# A nanobody against a PqqD family peptide chaperone

The target is the HPr-rel-A system PqqD family peptide chaperone from unclassified Roseateles.

Target sequence, possibly one domain of the protein: MSSRWLPSGIAQIRRYWDGDIGGVVFDQASGDTHFLDALAFELLELADSQPLEVEPLSRLLFDDAPSLQDGEAEFRVHSALRHLQALGLLHEQLS

Starting nanobody, numbered sequentially along the chain: EVQLVESGGGLVQAGGSLRLSCVASGIGYRLLAMAWYRQPPGNERDWVATIRLGGTNYADSVKGRFTVSRDNAKNTLYLQMNSLEPEDTATYYCWDLIRDIWGQGTLVTVSS

This is the structural model for those sequences.
């Protein structure tokens, strides 16, 4: 069984900042504003459409990056997901 | 190795149109967050447009004239440029925001 990552279902407003590589999320429940880099922002957007899993997502995003060390892509994806969870934007669902 | 290759640049008269392409190569490569930048001669590189899963965004100077799009089946990013003006003259670059990869650029010259 693998873990899945899902939106926390909170009301949020998402904005891109002046052509920045990242984005801004206002969490209406907490009143917090979060700056997210491009990877974290796209993961949040993708999670609206489907549950995310670390390994398939790592292959999808980084399989064509031969300069990365073994496990580095999964670490980057998992770290971004844990960051989003710490902000209350996503949550991990164990199956 | 993943590469981005722009094409479609050239010389065009003011008021004309061009479509730029940015082709990504590499096994398993998928376009998610991509951008177009341009560098006018002797100036800094300026943001033009971004396409993400959540939509598109444009610099004020190109809104209504430029349209960014992508074709996932071809791993190709497009920039449709209409109503071109001499100040649109620049080398245009595509950028993969997640992988931090730039193309080599394609030159667009708009003559008055």
């Amino acid at each position: 069984m693998s873990s899945r990552w899902l939106p926390s279902g909170i009301a949020q407003i998402r904005r891109y900042w002046d052509g920045d590589i990242g984005g801004v999320v206002f969490d209406q429940a907490s009143g917090d504003t979060h700056f997210l880099d491009a990877l974290a922002f796209e993961l949040l957007e993708l999670a609206d459409s489907q549950p995310l899993e670390v390994e398939p997502l790592s292959r999808l995003l980084f399989d064509d990056a031969p300069s990365l060390q073994d496990g580095e892509a999964e670490f980057r994806v998992h770290s971004a997901l844990r960051h989003l969870q710490a902000l209350g934007l996503l949550h991990e669902q164990l199956s | 190795e993943v590469q981005l290759v722009e094409s479609g640049g050239g010389l065009v008269q003011a008021g004309g149109s061009l479509r730029l392409s940015c082709v990504a190569s590499g096994i398993g490569y998928r376009l998610l967050a991509m951008a177009w930048y341009r560098q006018p001669p002797g100036n800094e590189r300026d943001w033009v447009a971004t396409i993400r899963l959540g939509g598109t965004n444009y610099a004020d100077s190109v809104k209504g004239r430029f349209t960014v799009s992508r074709d996932n089946a071809k791993n190709t990013l497009y920039l449709q440029m209409n109503s071109l003006e001499p100040e649109d003259t620049a080398t245009y670059y595509c950028w993969d925001l997640i992988r931090d990869i730039w193309g080599q650029g394609t030159l667009v010259t708009v003559s008055s």

All structures and binding effects described here are computed, and none has been measured.

## CDR1 and CDR2

The first mutant changes the nanobody's tyrosine 29 to isoleucine in CDR1. The starting design has no reliable pose, so the tyrosine has no assignable partners. The edit is predicted to be advantageous, and this becomes the parent sequence. Ile29 only grazes the target's Leu60, which hardly explains the gain; the branched side chain may instead help shape the loop.

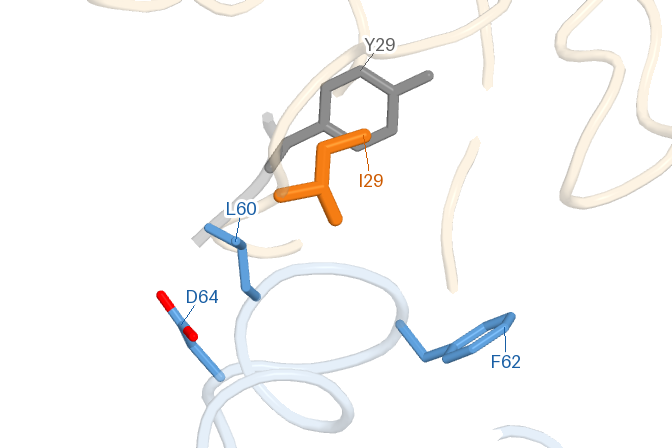
Tyrosine 29 to isoleucine near the target's Leu60, Phe62 and Asp64, with the old side chain gray, the new one orange and target residues blue. Here and below, any dashes link polar atoms that lie close in one sampled model; the discussion ignores those that don't recur across predictions.

In CDR2, asparagine 57 to tryptophan replaces a residue that hydrogen-bonds to the target's Asp18. This mutant falls far behind the parent sequence in the prediction. No dependable pose remains, perhaps because the indole cannot replace that polar contact in this arrangement.

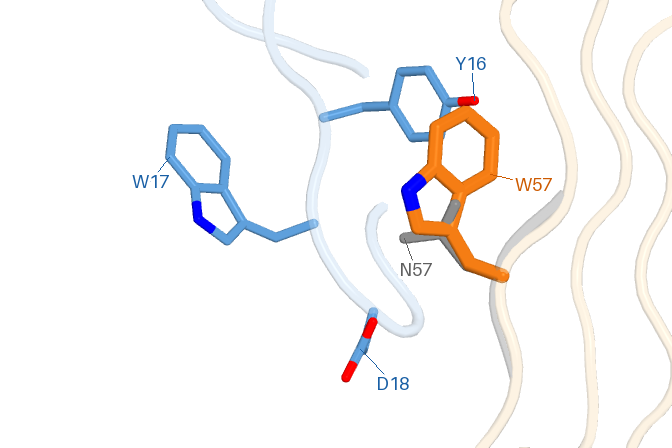
Asparagine 57 to tryptophan beside the target's Tyr16, Trp17 and Asp18.

Next come glycine 28 to alanine and threonine 50 to serine, together. The glycine brushes the target's Arg59, while the threonine has no consistent partner. The pair underperforms in silico and leaves the pose uncertain. Such sparse contacts do not explain the loss, and neither edit can be singled out.

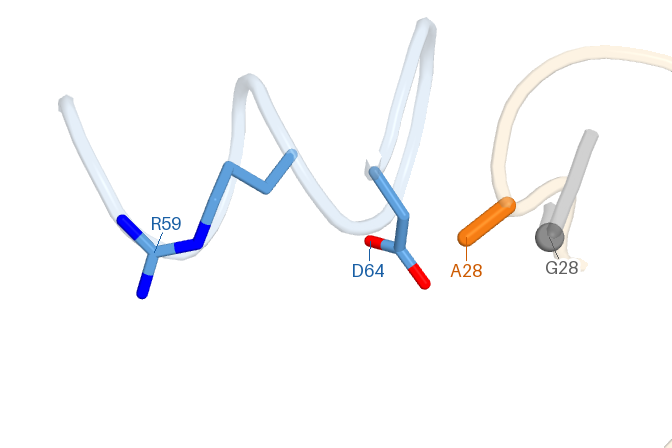
Glycine 28 to alanine near the target's Arg59 and Asp64.

Arginine 52 to phenylalanine alters a CDR2 residue that lies against the target's Tyr16 and Gly22 and hydrogen-bonds to the backbone of Asp20 and Gly22. The edit is predicted to strengthen binding and joins the parent sequence. Phe52 rests on the target's Trp17 and Phe41, where an aromatic ring probably suits better than a charged group. The target's Glu42 also changes partners, gaining a hydrogen bond from the backbone of the binder's Ala33 and contact with Leu53, while losing Ile98.

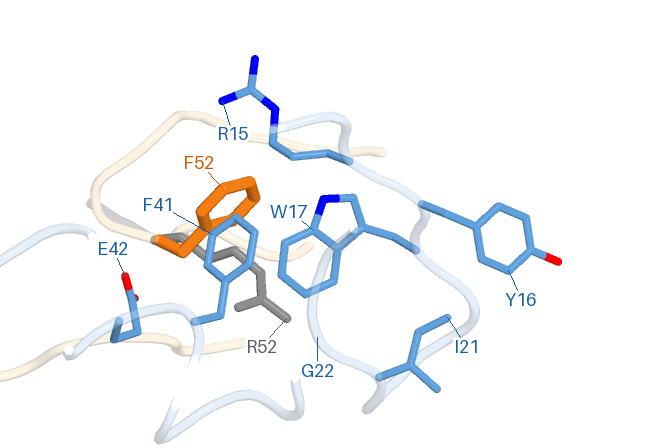
Arginine 52 to phenylalanine among the target's Tyr16, Trp17, Gly22, Phe41 and Glu42.

## The target's helices and the strand at Trp17

Leucine 32 to proline affects a CDR1 side chain nestled against the target's Glu42, Leu46 and Leu61. Predicted binding weakens sharply, and the complex is no longer well defined. Proline has less reach and constrains the backbone, which might disturb the hydrogen bond made by the neighbouring Ala33.

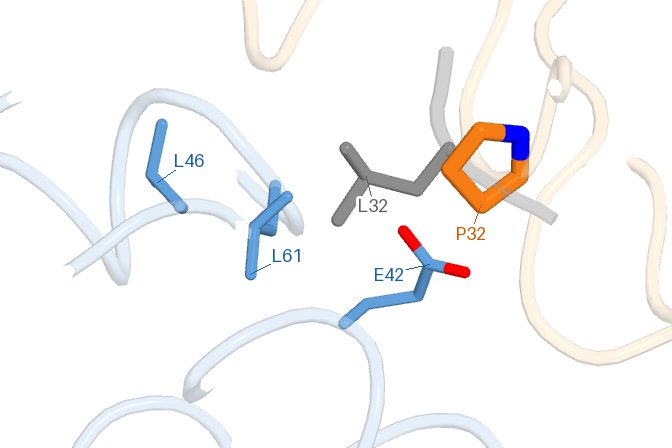
Leucine 32 to proline facing the target's Glu42, Leu46 and Leu61.

Asparagine 57 to tryptophan is now made with Phe52 present, where the asparagine only skims the target's Trp17. The mutant underperforms badly in silico, with no settled pose. There is little contact to lose, so the likelier difficulty is accommodating the large ring in these surroundings.

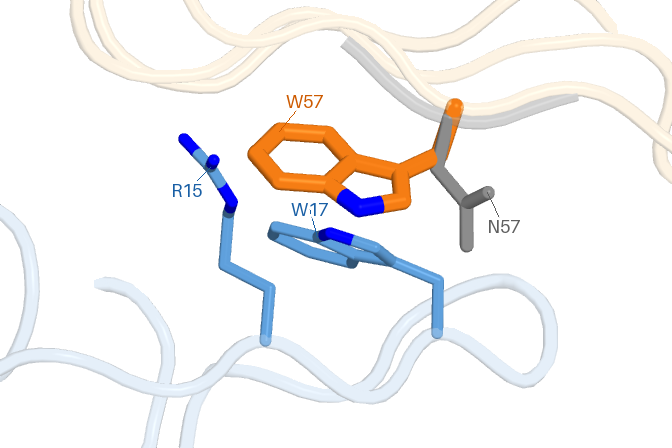
Asparagine 57 to tryptophan near the target's Arg15 and Trp17.

Another mutant combines leucine 53 to alanine with isoleucine 98 to threonine. Leu53 covers the target's Glu42, Glu45 and Leu46, and its backbone hydrogen-bonds to Glu42. In CDR3, Ile98 sits against the target's Ala38, Leu39 and Phe62, with a hydrogen bond from its backbone to Arg76. The combination is expected to reduce affinity greatly, and the pose becomes unreliable. Both edits remove nonpolar surface, though their shares of the loss are unknown.

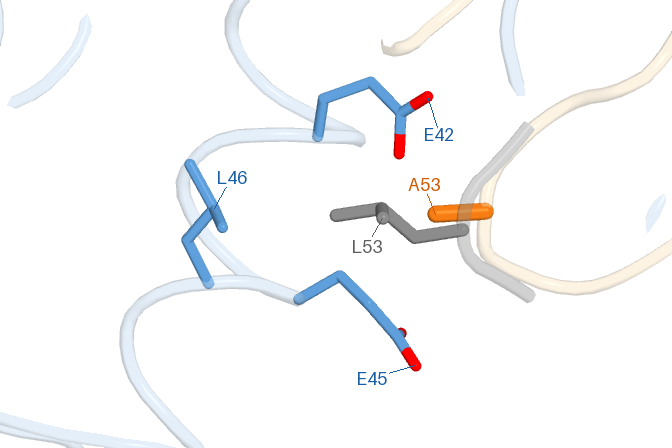
Leucine 53 to alanine over the target's Glu42, Glu45 and Leu46.

Threonine 50 to alanine shortens a side chain that now leans on the target's Trp17. It is predicted to be very damaging, and the nanobody has no convincing placement. With the rest of CDR2 as it stands, the threonine may be needed to support that ring.

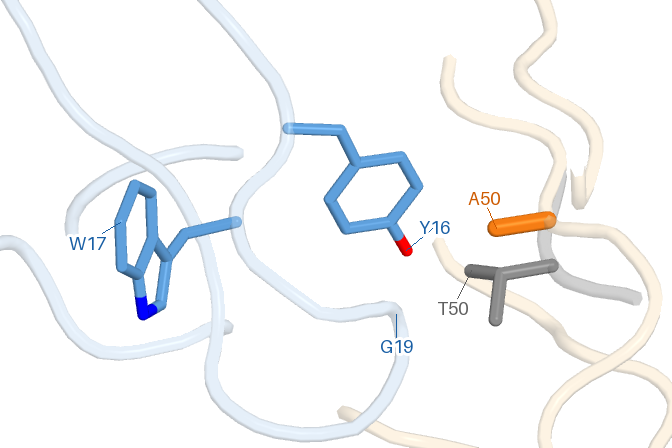
Threonine 50 to alanine beside the target's Tyr16, Trp17 and Gly19.

Leucine 32 to proline and asparagine 57 to tryptophan are then combined, changing the contact with the target's Glu42, Leu46 and Leu61 and the light touch on Trp17. The mutant comes out far behind in the prediction, without a reliable pose. This matches what each edit does separately in the same parent sequence.

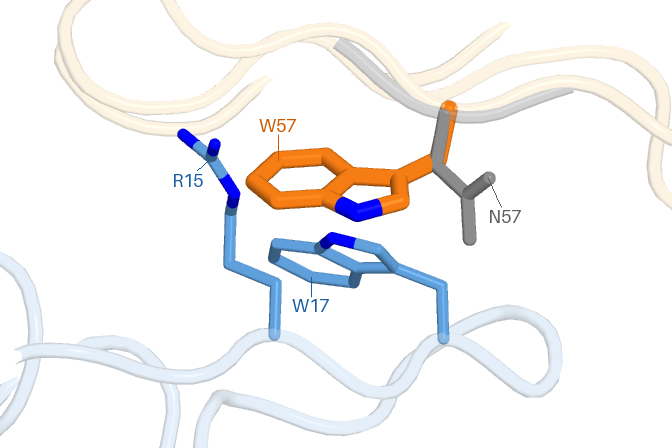
Asparagine 57 to tryptophan, from the mutant with Pro32, near the target's Arg15 and Trp17.

Isoleucine 27 to valine also comes paired with asparagine 57 to tryptophan. The old residues just reach the target's Asp63 and Trp17, respectively. Computed binding drops steeply and the pose is uncertain. The tryptophan alone does as much here, so little can be said about the valine.

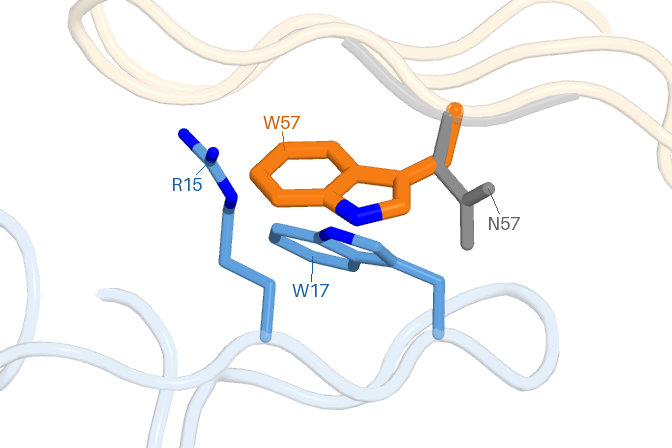
Asparagine 57 to tryptophan, from the mutant with Val27, near the target's Arg15 and Trp17.

Leucine 32 to isoleucine rearranges the side chain that meets the target's Glu42, Leu46 and Leu61. The edit is expected to reduce affinity severely, leaving no clear binding mode. Isoleucine is similarly hydrophobic but branches closer to the backbone. Taken with the proline result, this suggests that leucine's particular shape matters.

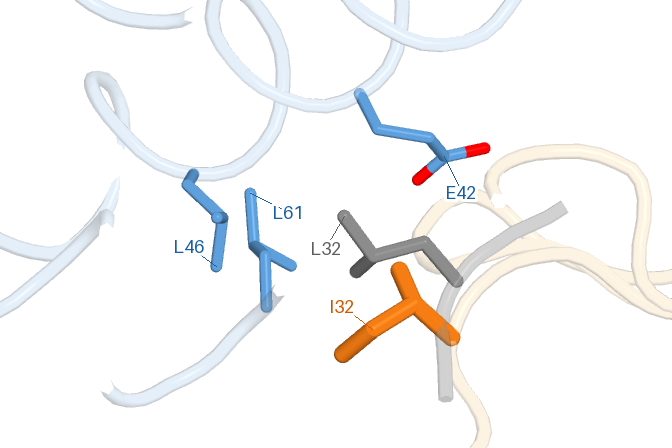
Leucine 32 to isoleucine facing the target's Glu42, Leu46 and Leu61.

## CDR3 and CDR2 along the helical face

The converse swap, isoleucine 98 to leucine, acts on the residue lying against the target's Ala38, Leu39 and Phe62. This mutant trails the parent sequence by a wide margin in silico and cannot be placed with confidence. Moving the branch may spoil the fit, or shift the backbone that hydrogen-bonds to the target's Arg76.

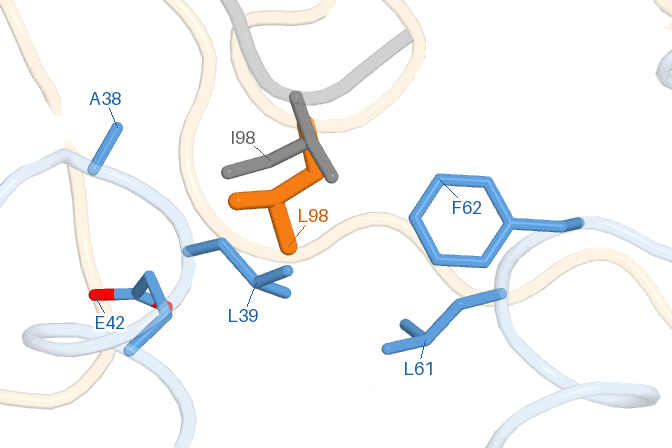
Isoleucine 98 to leucine among the target's Ala38, Leu39, Leu61 and Phe62.

Arginine 99 to tyrosine replaces a side chain that hydrogen-bonds to the backbone of the target's Leu60 and Leu61 and lies along Leu61 and Phe62. The prediction is for much weaker binding, with no stable pose. Arginine is well suited to capping the exposed carbonyls at the end of a helix, a job that the rigid, neutral tyrosine probably cannot reproduce.

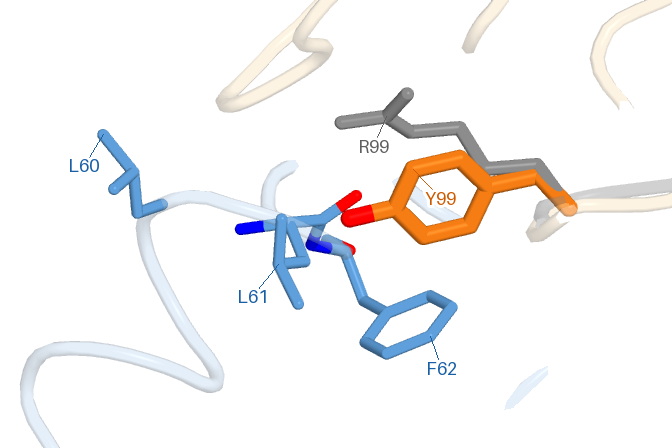
Arginine 99 to tyrosine beside the target's Leu60, Leu61 and Phe62.

Leucine 53 to histidine, with asparagine 57 to tryptophan, changes both the residue covering the target's Glu42, Glu45 and Leu46 and the one grazing Trp17. Together they are predicted to be highly damaging, and the pose is unresolved. Since Trp57 alone is already harmful in this parent sequence, the histidine's own effect is hidden.

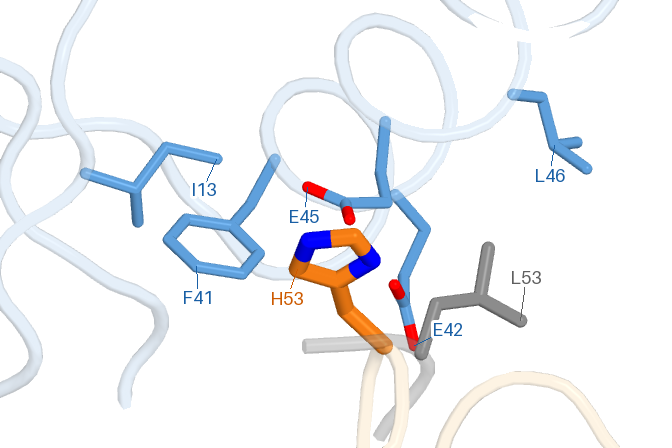
Leucine 53 to histidine near the target's Phe41, Glu42, Glu45 and Leu46.

Leucine 97 to threonine alters a CDR3 residue in contact with the target's Asp20 and Ala38. The mutant lands far behind in the prediction and has no trustworthy pose. A shorter, more polar side chain may fail to fill the space between that target loop and the helix.

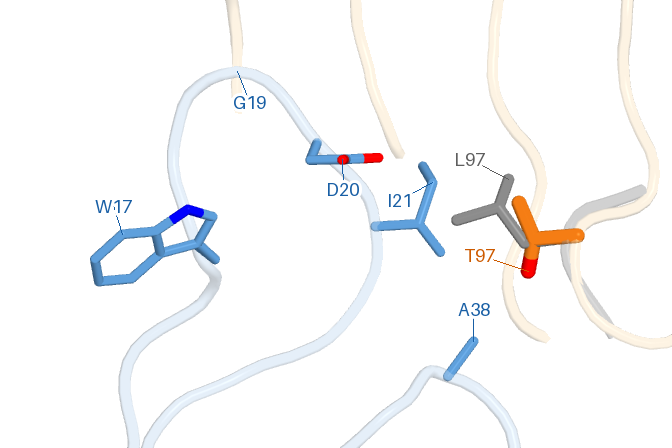
Leucine 97 to threonine near the target's Trp17, Asp20 and Ala38.

## CDR2 between strand and helix

Threonine 50 to alanine now comes with leucine 53 to histidine. The threonine touches the target's Trp17, and the leucine spans Glu42, Glu45 and Leu46. This pair outperforms the parent sequence in silico, and both edits are carried forward.

Ala50 still touches the target's Trp17. His53 keeps the backbone hydrogen bond to Glu42, lies on Glu45 and Leu46, and adds a hydrogen bond to Ser49. Elsewhere in the binder, Phe52 reaches the target's Ala38, the Gly54 backbone bonds to Glu45, and Asn57 bonds to the backbone of Trp17. In exchange, Arg30 loses its backbone bond with the target's Leu60, Leu97 leaves Ala38, and Arg99 no longer rests against Leu61. Because Ala50 is harmful alone, its acceptance depends on the histidine, whose polar ring may reseat CDR2 along the helix.

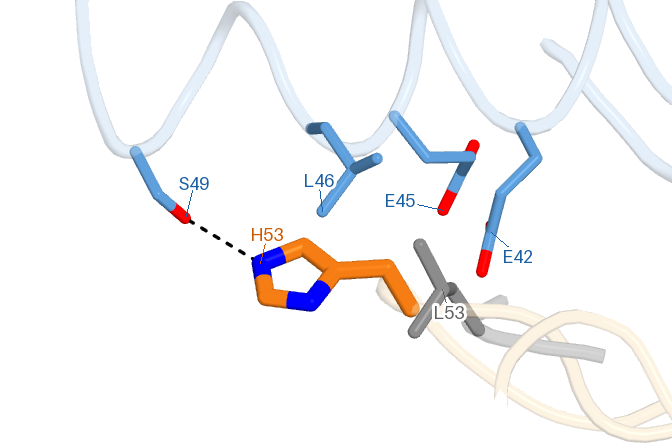
Leucine 53 to histidine with the target's Glu42, Glu45, Leu46 and Ser49.

On this background, asparagine 57 to tryptophan is paired with aspartate 100 to glutamate. The asparagine hydrogen-bonds to the backbone of the target's Trp17, and the aspartate has no regular partner. The mutant is expected to enhance affinity and becomes the parent sequence.

Trp57 lies along the target's Arg15, Tyr16 and Trp17, while Glu100 makes no lasting contact. The binder's Leu97 regains the target's Ala38, and Ala50 draws back from Trp17. Every earlier mutant with Trp57 retains Thr50, so the smaller alanine may give the indole room. That remains an inference, since Glu100 arrives at the same time.

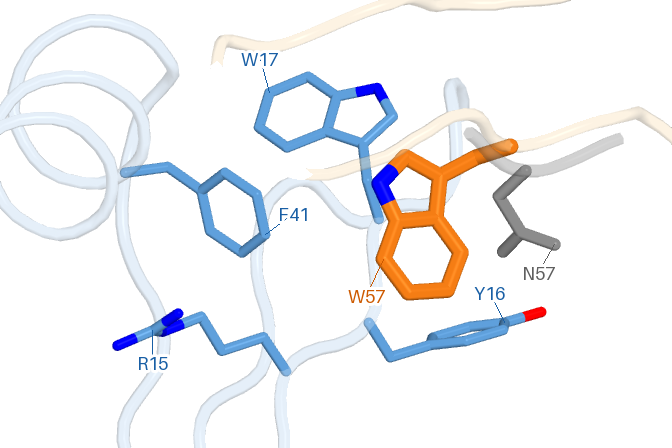
Asparagine 57 to tryptophan with the target's Arg15, Tyr16, Trp17 and Phe41.

Alanine 50 to glutamate is combined with histidine 53 to phenylalanine. The alanine is in marginal contact with the target's Trp17, and the histidine lies on Glu45 and Leu46 and bonds to Ser49. Binding is predicted to weaken greatly, with no credible pose. Phenylalanine cannot hydrogen-bond to the serine, and glutamate puts charge and bulk beside the aromatic rings; either could be responsible.

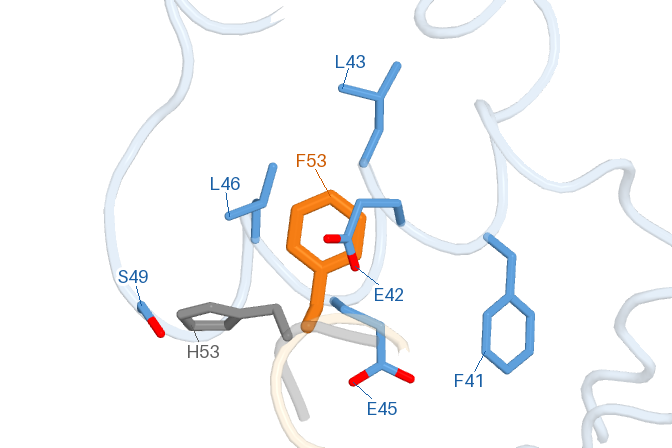
Histidine 53 to phenylalanine near the target's Glu42, Glu45, Leu46 and Ser49.

Glycine 28 to asparagine is made together with tryptophan 57 to asparagine. The glycine has no steady partner, whereas the tryptophan covers the target's Arg15, Tyr16 and Trp17. The mutant underperforms heavily in silico and loses its defined pose. Removing the indole is a plausible cause, but both mutants that replace Gly28 fare worse, so flexibility in CDR1 may matter too.

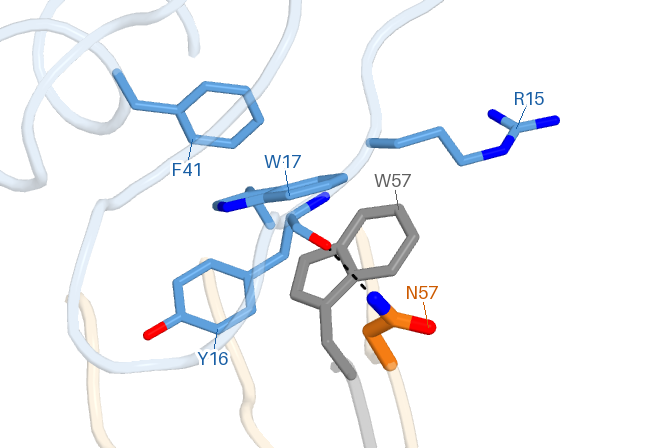
Tryptophan 57 to asparagine beside the target's Arg15, Tyr16, Trp17 and Phe41.

## The complex as a whole

The best design carries Ile29, Ala50, Phe52, His53, Trp57 and Glu100. It comes out far ahead of the starting nanobody in the prediction, with a confidently modelled interface.

Its sequence: EVQLVESGGGLVQAGGSLRLSCVASGIGIRLLAMAWYRQPPGNERDWVAAIFHGGTWYADSVKGRFTVSRDNAKNTLYLQMNSLEPEDTATYYCWDLIREIWGQGTLVTVSS

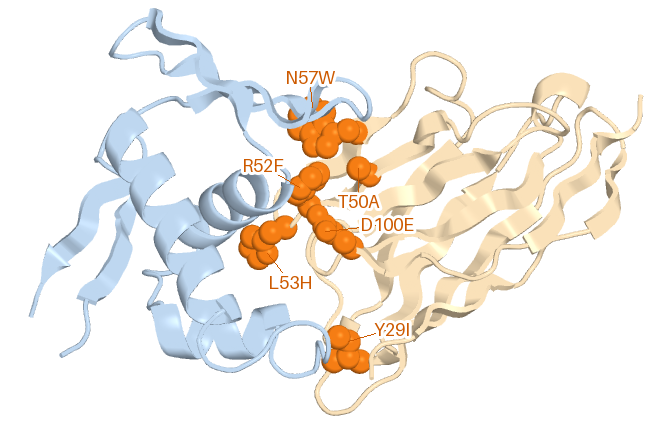
The whole final complex, with the target pale blue, the nanobody pale orange and the side chains that differ from the start as orange spheres.

Around the target's Trp17, the predictions favor aromatic side chains. The binder's Phe52 bridges that ring and the helix at Ala38, Phe41 and Glu42, framework Trp47 covers Trp17 through Gly19, and Trp57 lies along the strand. Trp57 is favored only in the company of Ala50, His53 and Glu100, and Ala50 only with His53, so these edits should not be transferred singly.

Along the helix from Glu42 to Ser49, they favor hydrogen bonding as well as packing. The backbones of the binder's Ala33 and His53 engage the target's Glu42, that of Gly54 engages Glu45, and the histidine ring both covers Leu46 and bonds to Ser49.

At the target's Ala38, Leu39 and Leu60 through Phe62, the predictions favor specific aliphatic shapes, namely leucine at binder positions 32 and 97 and isoleucine at 98. Arg99 bonds to the backbone of the target's Leu61, and Arg30 rests on Leu60. The edits to avoid are proline at 32, swaps between leucine and isoleucine at 32 or 98, threonine at 97 and tyrosine at 99. Replacing Gly28, or introducing Glu50 or Phe53, also looks unfavorable, although those edits appear only in pairs.